# Fitting a helical minibinder to a Marinobacter DUF2218 protein

The surface this binder covers is a mostly helical patch on a DUF2218 domain-containing protein from an unclassified Marinobacter. Isoleucines, phenylalanines and a methionine give it a hydrophobic floor, with histidines, lysines, arginines and serines alongside.

Target sequence: MKKESPPVKTLQTIVAIEQPSLLLNRLCKHFRHKVPAEWDEHQGRVEFKPGLCLLTAEGNRLHILLEAETDSALESLKMILDIHIQRMARKEELELTWESAPT

The starting design, a 72-residue minibinder: NRYFRLFKYYKKMYKLYLAAGRYDEATEYFFKALAAFFAAEAASAEEDGELTEEEITDSLDDLLFHYLNYFN

This is the structural model for those sequences.
């Protein structure tokens, strides 16, 4: 419990997609059924139990930032986002590259 | 469609092993369930009247959120 990580860790990715606001809406609308979520056509906030997901749609890019206290939580959130993004983006075989921000 | 039945079975086994404290087996079945889900999704794209994208995603979310809540 205490020997691993700093309190806050992040992962982020950018999804190149023609209509990022549509993807943002589909993701947030879906997750709202499971967890608290608030969004508009440019920004979204999804409060998963072990962490936070922030989305920003701009141009043809959807930026996704994940915040959690542990690497395990981040990995689980990343997995959830990867799966849903690929399914909701459909015919686009997206390979997301996630990057940590702090060290 | 038979992959969706496999997904349901693996999800059930995942939950049973997790409840029994058998975490290695639970993790194994979690990833087996994911693999079966992706196979089921590819197969069900041909059968338009059986499951919707929302129904499939809800079934997946049960697995994913269970994992998220119990392994973190």
């Amino acid at each position: 419990m205490k020997k691993e990580s700093p309190p806050v860790k992040t992962l982020q990715t950018i999804v190149a997609i023609e209509q990022p606001s549509l993807l943002l809406n589909r993701l947030c609308k879906h997750f709202r059924h499971k967890v608290p979520a608030e969004w508009d056509e440019h920004q979204g906030r999804v409060e998963f139990k072990p962490g936070l997901c922030l989305l920003t749609a701009e141009g043809n890019r959807l930026h996704i930032l994940l915040e959690a206290e542990t690497d395990s939580a981040l990995e689980s959130l990343k997995m959830i986002l990867d799966i849903h993004i690929q399914r909701m983006a459909r015919k686009e075989e997206l390979e997301l590259t996630w990057e940590s921000a702090p060290t | 469609n038979r992959y969706f039945r496999l997904f349901k079975y693996y999800k059930k086994m995942y939950k049973l092993y997790l409840a029994a404290g058998r975490y290695d087996e639970a993790t194994e079945y979690f990833f087996k369930a994911l693999a079966a889900f992706f196979a089921a999704e590819a197969a069900s794209a041909e059968e338009d009247g059986e499951l919707t994208e929302e129904e499939i995603t809800d079934s997946l979310d049960d697995l994913l959120f269970h994992y998220l809540n119990y392994f973190n």

Every structure and outcome here is computed, so each comparison is a model's prediction of binding rather than a measurement.

From the binder's second helix, F30, L34 and F38 cover target M79 and I83, while E41 pairs with target R87. The third helix lays L64, F65 and L68 on the floor and offers D61 to target H30 and H84. Each trial makes substitutions in the best binder so far, called the reference.

## The histidine edge and the hydrophobic floor

T57->S performs about as well in silico as the starting design. Threonine rests against target H30 and hydrogen-bonds to R87, whereas serine only grazes them, so those contacts appear dispensable.

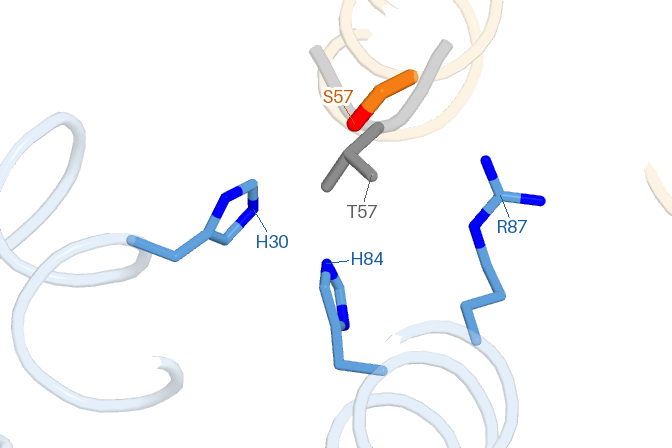
T57->S beside target H30, H84 and R87, with the old side chain gray, the new one orange and target residues blue. Here and below, any dashes link polar atoms that lie close in one sampled model; the text follows the consensus of the predictions, so the two can differ.

Together, D58->E, L60->Y, L64->K and F71->K underperform by a wide margin. The model cannot place this variant reliably. Binder L64 sits on target I80 and I83 in the reference, and burying a lysine there is a plausible cause, though the trial does not isolate it.

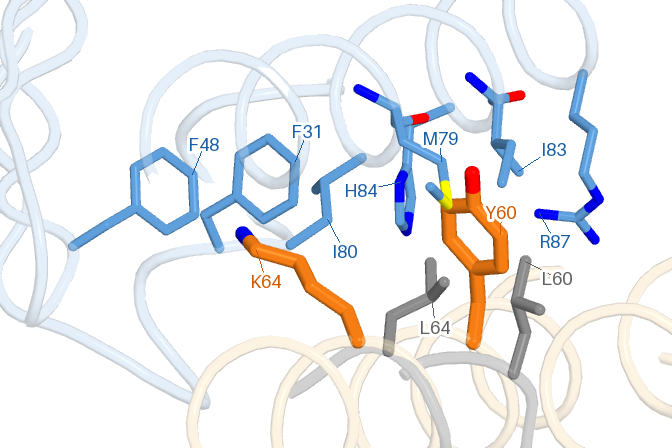
L64->K and L60->Y overlaid on the reference pose, near target I80, I83 and R87.

D24->A leaves the prediction essentially unchanged. Neither side chain at this second-helix position keeps contact with the target.

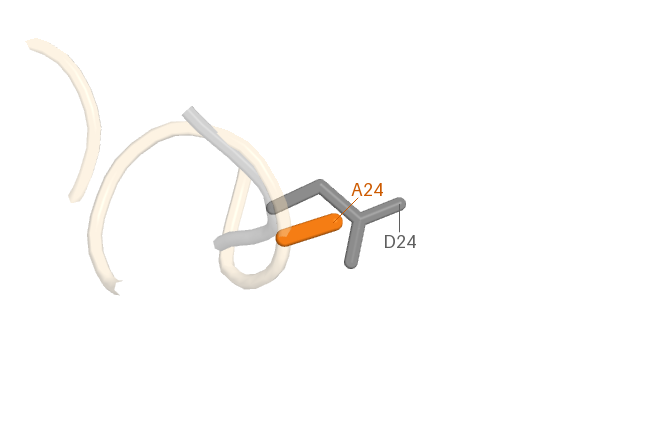
D24->A, with no target residue close enough to draw.

The combination of F30->H, I56->L, L60->F and D61->N heavily underperforms the reference, and no dependable binding mode emerges. It removes the negative charge beside target H30, H84 and K34 and brings a more polar ring to target M79. Either could hurt, as could the extra bulk at binder position 60.

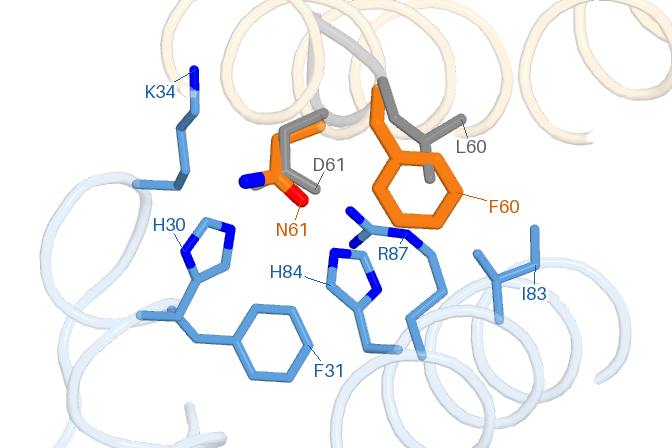
D61->N and L60->F laid onto the reference pose, near target H30, K34, H84 and R87.

With L68->I, the design comes out about level. Isoleucine keeps target P50, S76 and I80 but loses F48 and L77, while binder F65 picks up target I80. Leucine's exact shape seems unnecessary.

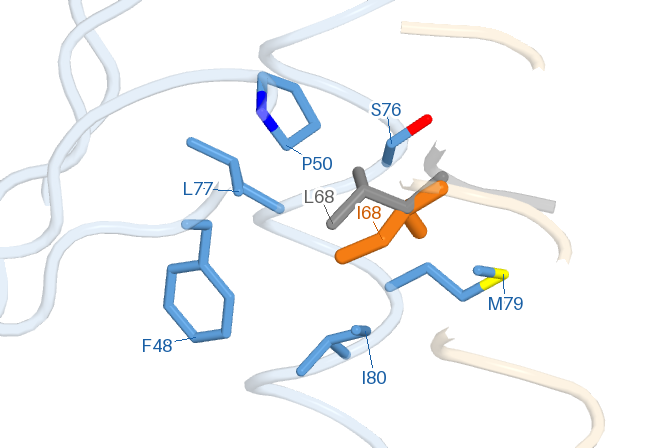
L68->I among target F48, P50, S76, L77 and I80.

T57->D also roughly matches the reference. The hydrogen bond to target R87 becomes a salt bridge and packing against target H30 remains, yet the complementary charge brings no clear predicted gain.

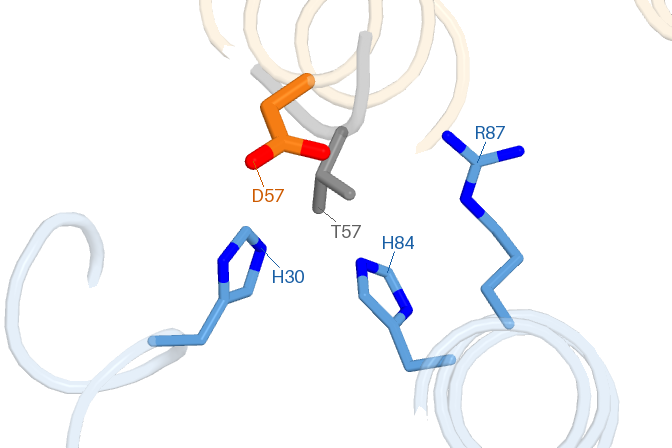
T57->D next to target H30, H84 and R87.

On its own, D62->W underperforms severely in silico. This third-helix aspartate has no lasting target contact, but with tryptophan the binder's placement becomes uncertain. The contacts do not explain why.

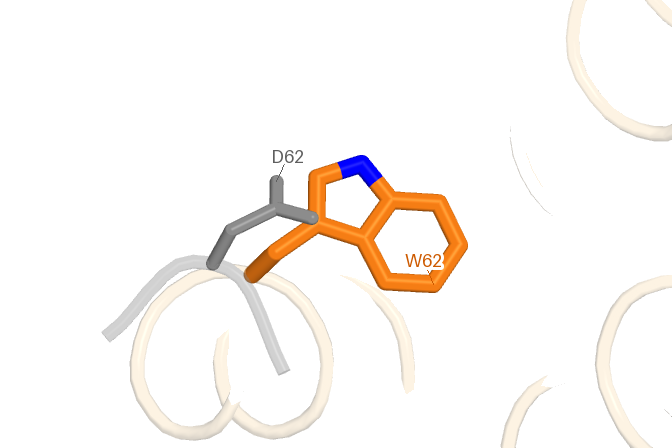
D62->W, with no target residue in drawing range.

L68->Q underperforms the reference. Glutamine keeps the same target neighbours as isoleucine and adds a hydrogen bond to S76. Since isoleucine is tolerated, the likely cost is a polar amide against target P50 and I80.

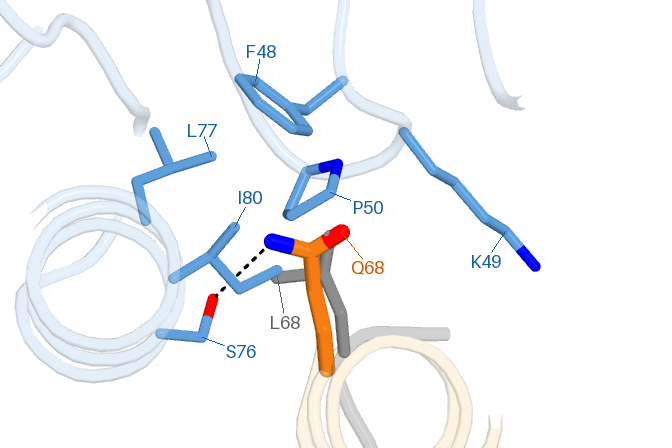
L68->Q near target P50, S76 and I80.

## The binder's tail and third helix

F71->M outperforms the starting design in silico and becomes the reference. Both side chains merely brush target S72 from the binder's tail, and binder D61 loses its packing against target K34, so the contacts offer no clear reason for the gain.

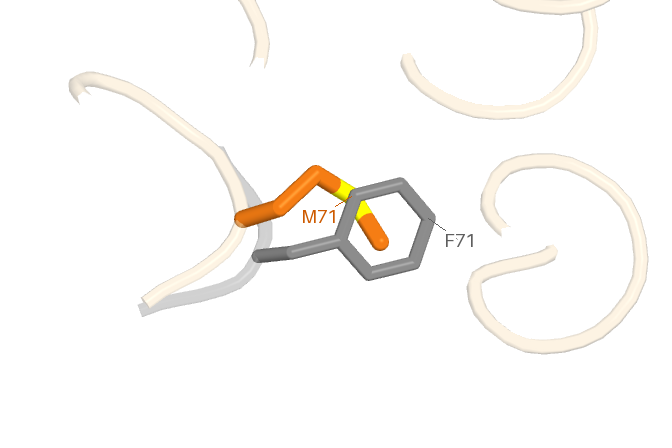
F71->M, with no target residue near enough to show.

Combining I56->E, T57->E, D61->Y and L64->F gives a design that greatly underperforms, with no trustworthy pose. Aromatic rings replace the aspartate bonded to target H30 and H84 and the leucine on target I80 and I83. Crowding and lost hydrogen bonds are both possible causes.

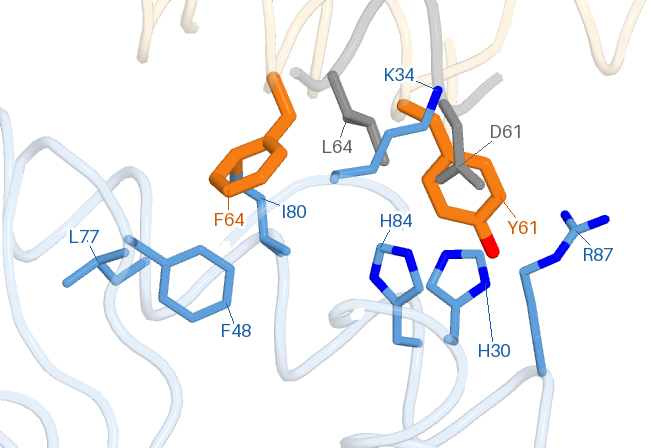
L64->F and D61->Y near target H30, K34, I80 and H84.

A39->E, T57->S, D58->E and L68->A jointly outperform the reference, and all four carry forward. Binder E58 forms a new salt bridge with target K34, E39 has no stable partner, and S57 gives up the hydrogen bond to target R87. The small A68 only skims target P50, S76 and I80. Meanwhile, binder L64 shifts from target I80 to M79, and binder F65 gains target I80.

The salt bridge or the repacking may help, but no substitution can take the credit alone. Unlike glutamine, alanine at position 68 brings no polar group to the floor, which may be why it is tolerated here.

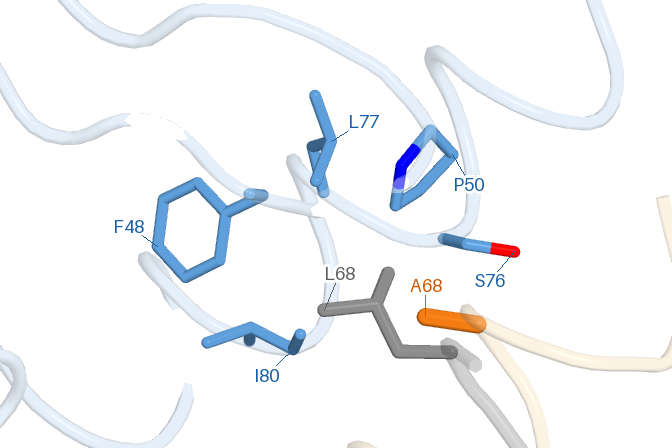
L68->A beside target F48, P50, S76, L77 and I80.

The set L34->F, S57->F, L60->Q and Y70->W underperforms the new reference by a long way. Contacts are plentiful: binder F57 meets target H30, H84, R87 and M88, binder F34 adds target M79, and binder Q60 hydrogen-bonds to target R87. However, binder F38 loses target I83, binder F37 loses target R87, and W70 finds no steady partner. The added bulk and polarity may disturb how the helices sit.

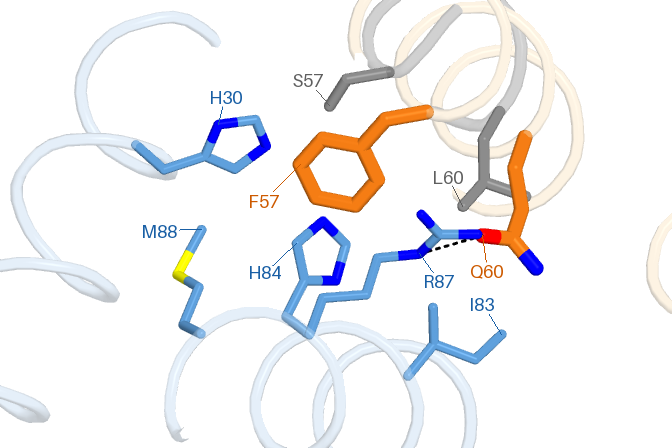
S57->F and L60->Q with target H30, I83, H84, R87 and M88.

In silico, L34->I, E53->Y, S57->E and N72->L together underperform drastically, leaving the complex ill-defined. In the reference, binder N72 hydrogen-bonds to target S72, S76 and the backbone of A73, which a leucine side chain cannot do. Tyrosine also cannot keep binder E53's salt bridge with target R87. Either loss could contribute.

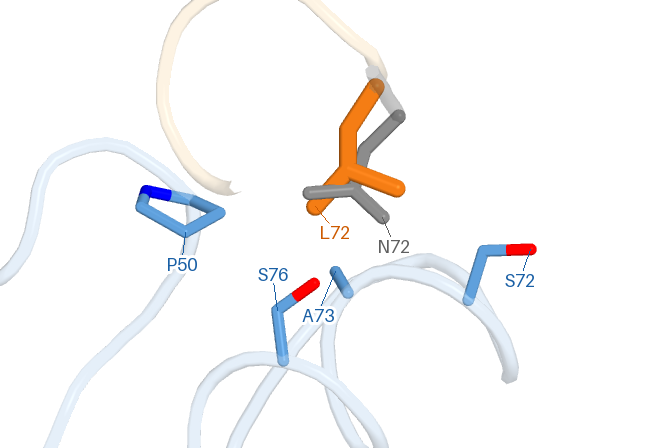
N72->L near target P50, S72, A73 and S76.

## The connecting loop and the polar rim

D48->G performs on a par with the reference and is not kept. Neither residue engages the target from this loop between the second and third helices.

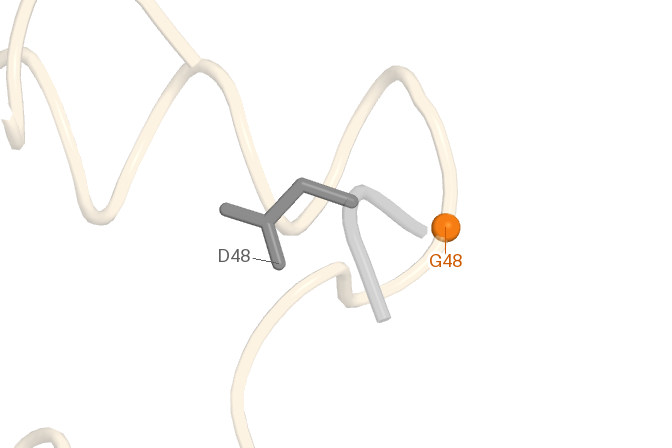
D48->G, with the old binder laid onto the new pose and no target residue close enough to draw.

D61->Y, now alone, underperforms sharply. Aspartate hydrogen-bonds to target H30 and H84, while the tyrosine variant has no convincing docked position. A compact carboxylate probably suits these histidines far better than a large ring. This substitution could also account for the earlier result of the group containing it.

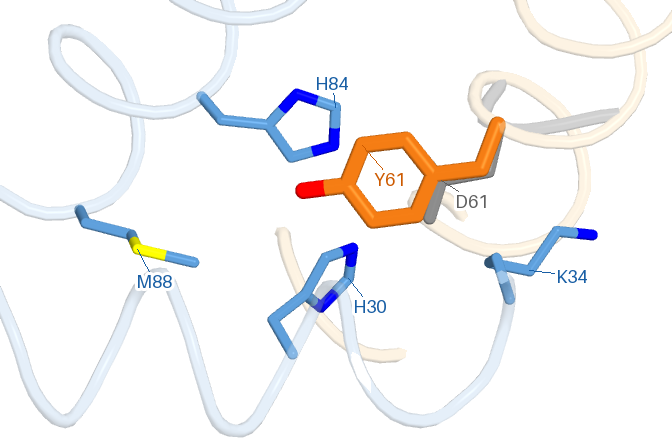
D61->Y superimposed on the reference pose, beside target H30, K34, H84 and M88.

With E41->R, the binder underperforms in silico. A salt bridge to target R87 gives way to two neighbouring positive charges, and binder F37 loses contact with that arginine. Repulsion is the natural inference.

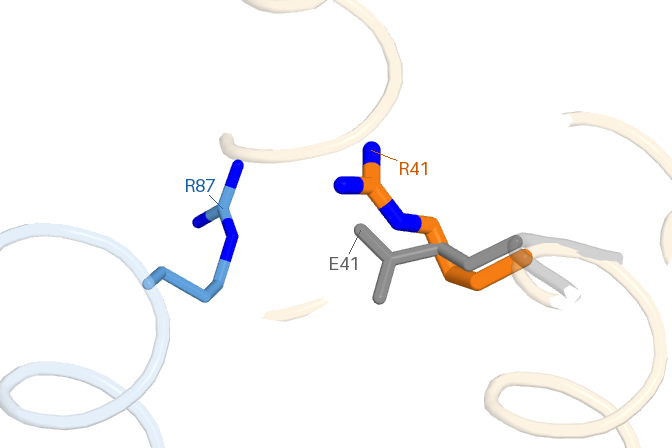
E41->R next to target R87.

N69->K underperforms the reference too. Asparagine lies against target K49, but lysine holds no contact, perhaps because the like charges avoid each other. Binder F65 also slips off target I80.

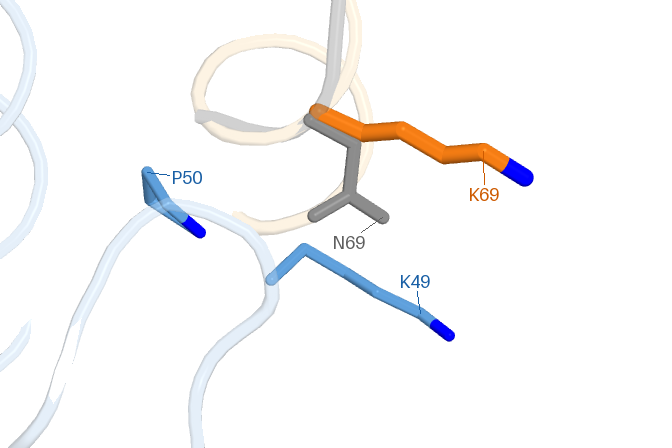
N69->K near target K49 and P50.

F37->L outperforms the reference in silico and is kept. The phenylalanine leans on target R87, while leucine makes no persistent target contact. Elsewhere, binder L60 gains target I83 and binder D61 regains target K34, suggesting that a smaller side chain on the second helix lets the third settle more snugly.

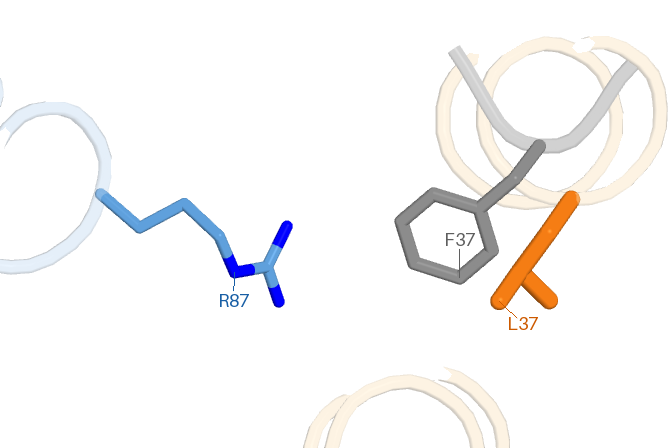
F37->L beside target R87.

## The interface as a whole

The best design carries F37->L, A39->E, T57->S, D58->E, L68->A and F71->M. It far outperforms the start in silico, with a confidently predicted interface.

Final sequence: NRYFRLFKYYKKMYKLYLAAGRYDEATEYFFKALAALFEAEAASAEEDGELTEEEISESLDDLLFHYANYMN

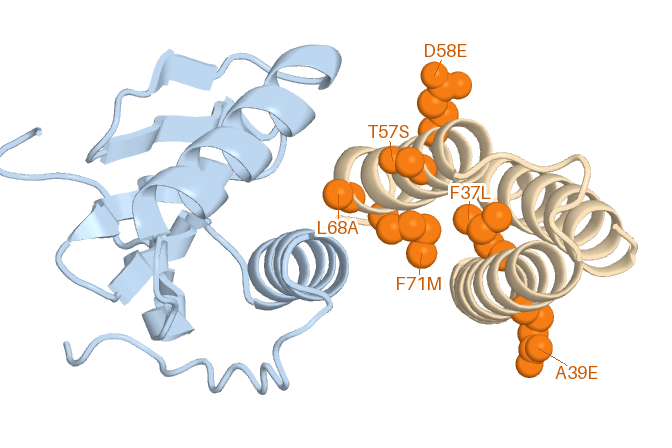
The final complex, with the target pale blue, the binder pale orange and side chains that differ from the start as orange spheres.

The predictions favor hydrophobic side chains over target M79, I80 and I83, supplied by binder F30, F31, L34, F38, L60 and L64. Binder F65 extends that cover with an aromatic ring against target F31, K34, V35, F48 and I80. Bigger is not always better: leucine beats phenylalanine at binder position 37, and the best design has only alanine at 68.

Around the floor, they favor matched polar partners: a compact acid at binder position 61 for target H30 and H84, an acid at 41 for target R87, a neutral amide at 69 against target K49, and probably a hydrogen-bonding amide at 72 for target S72, A73 and S76. They disfavor positive charges facing target R87 or K49, glutamine at binder position 68, and large aromatics at binder positions 61 and 62.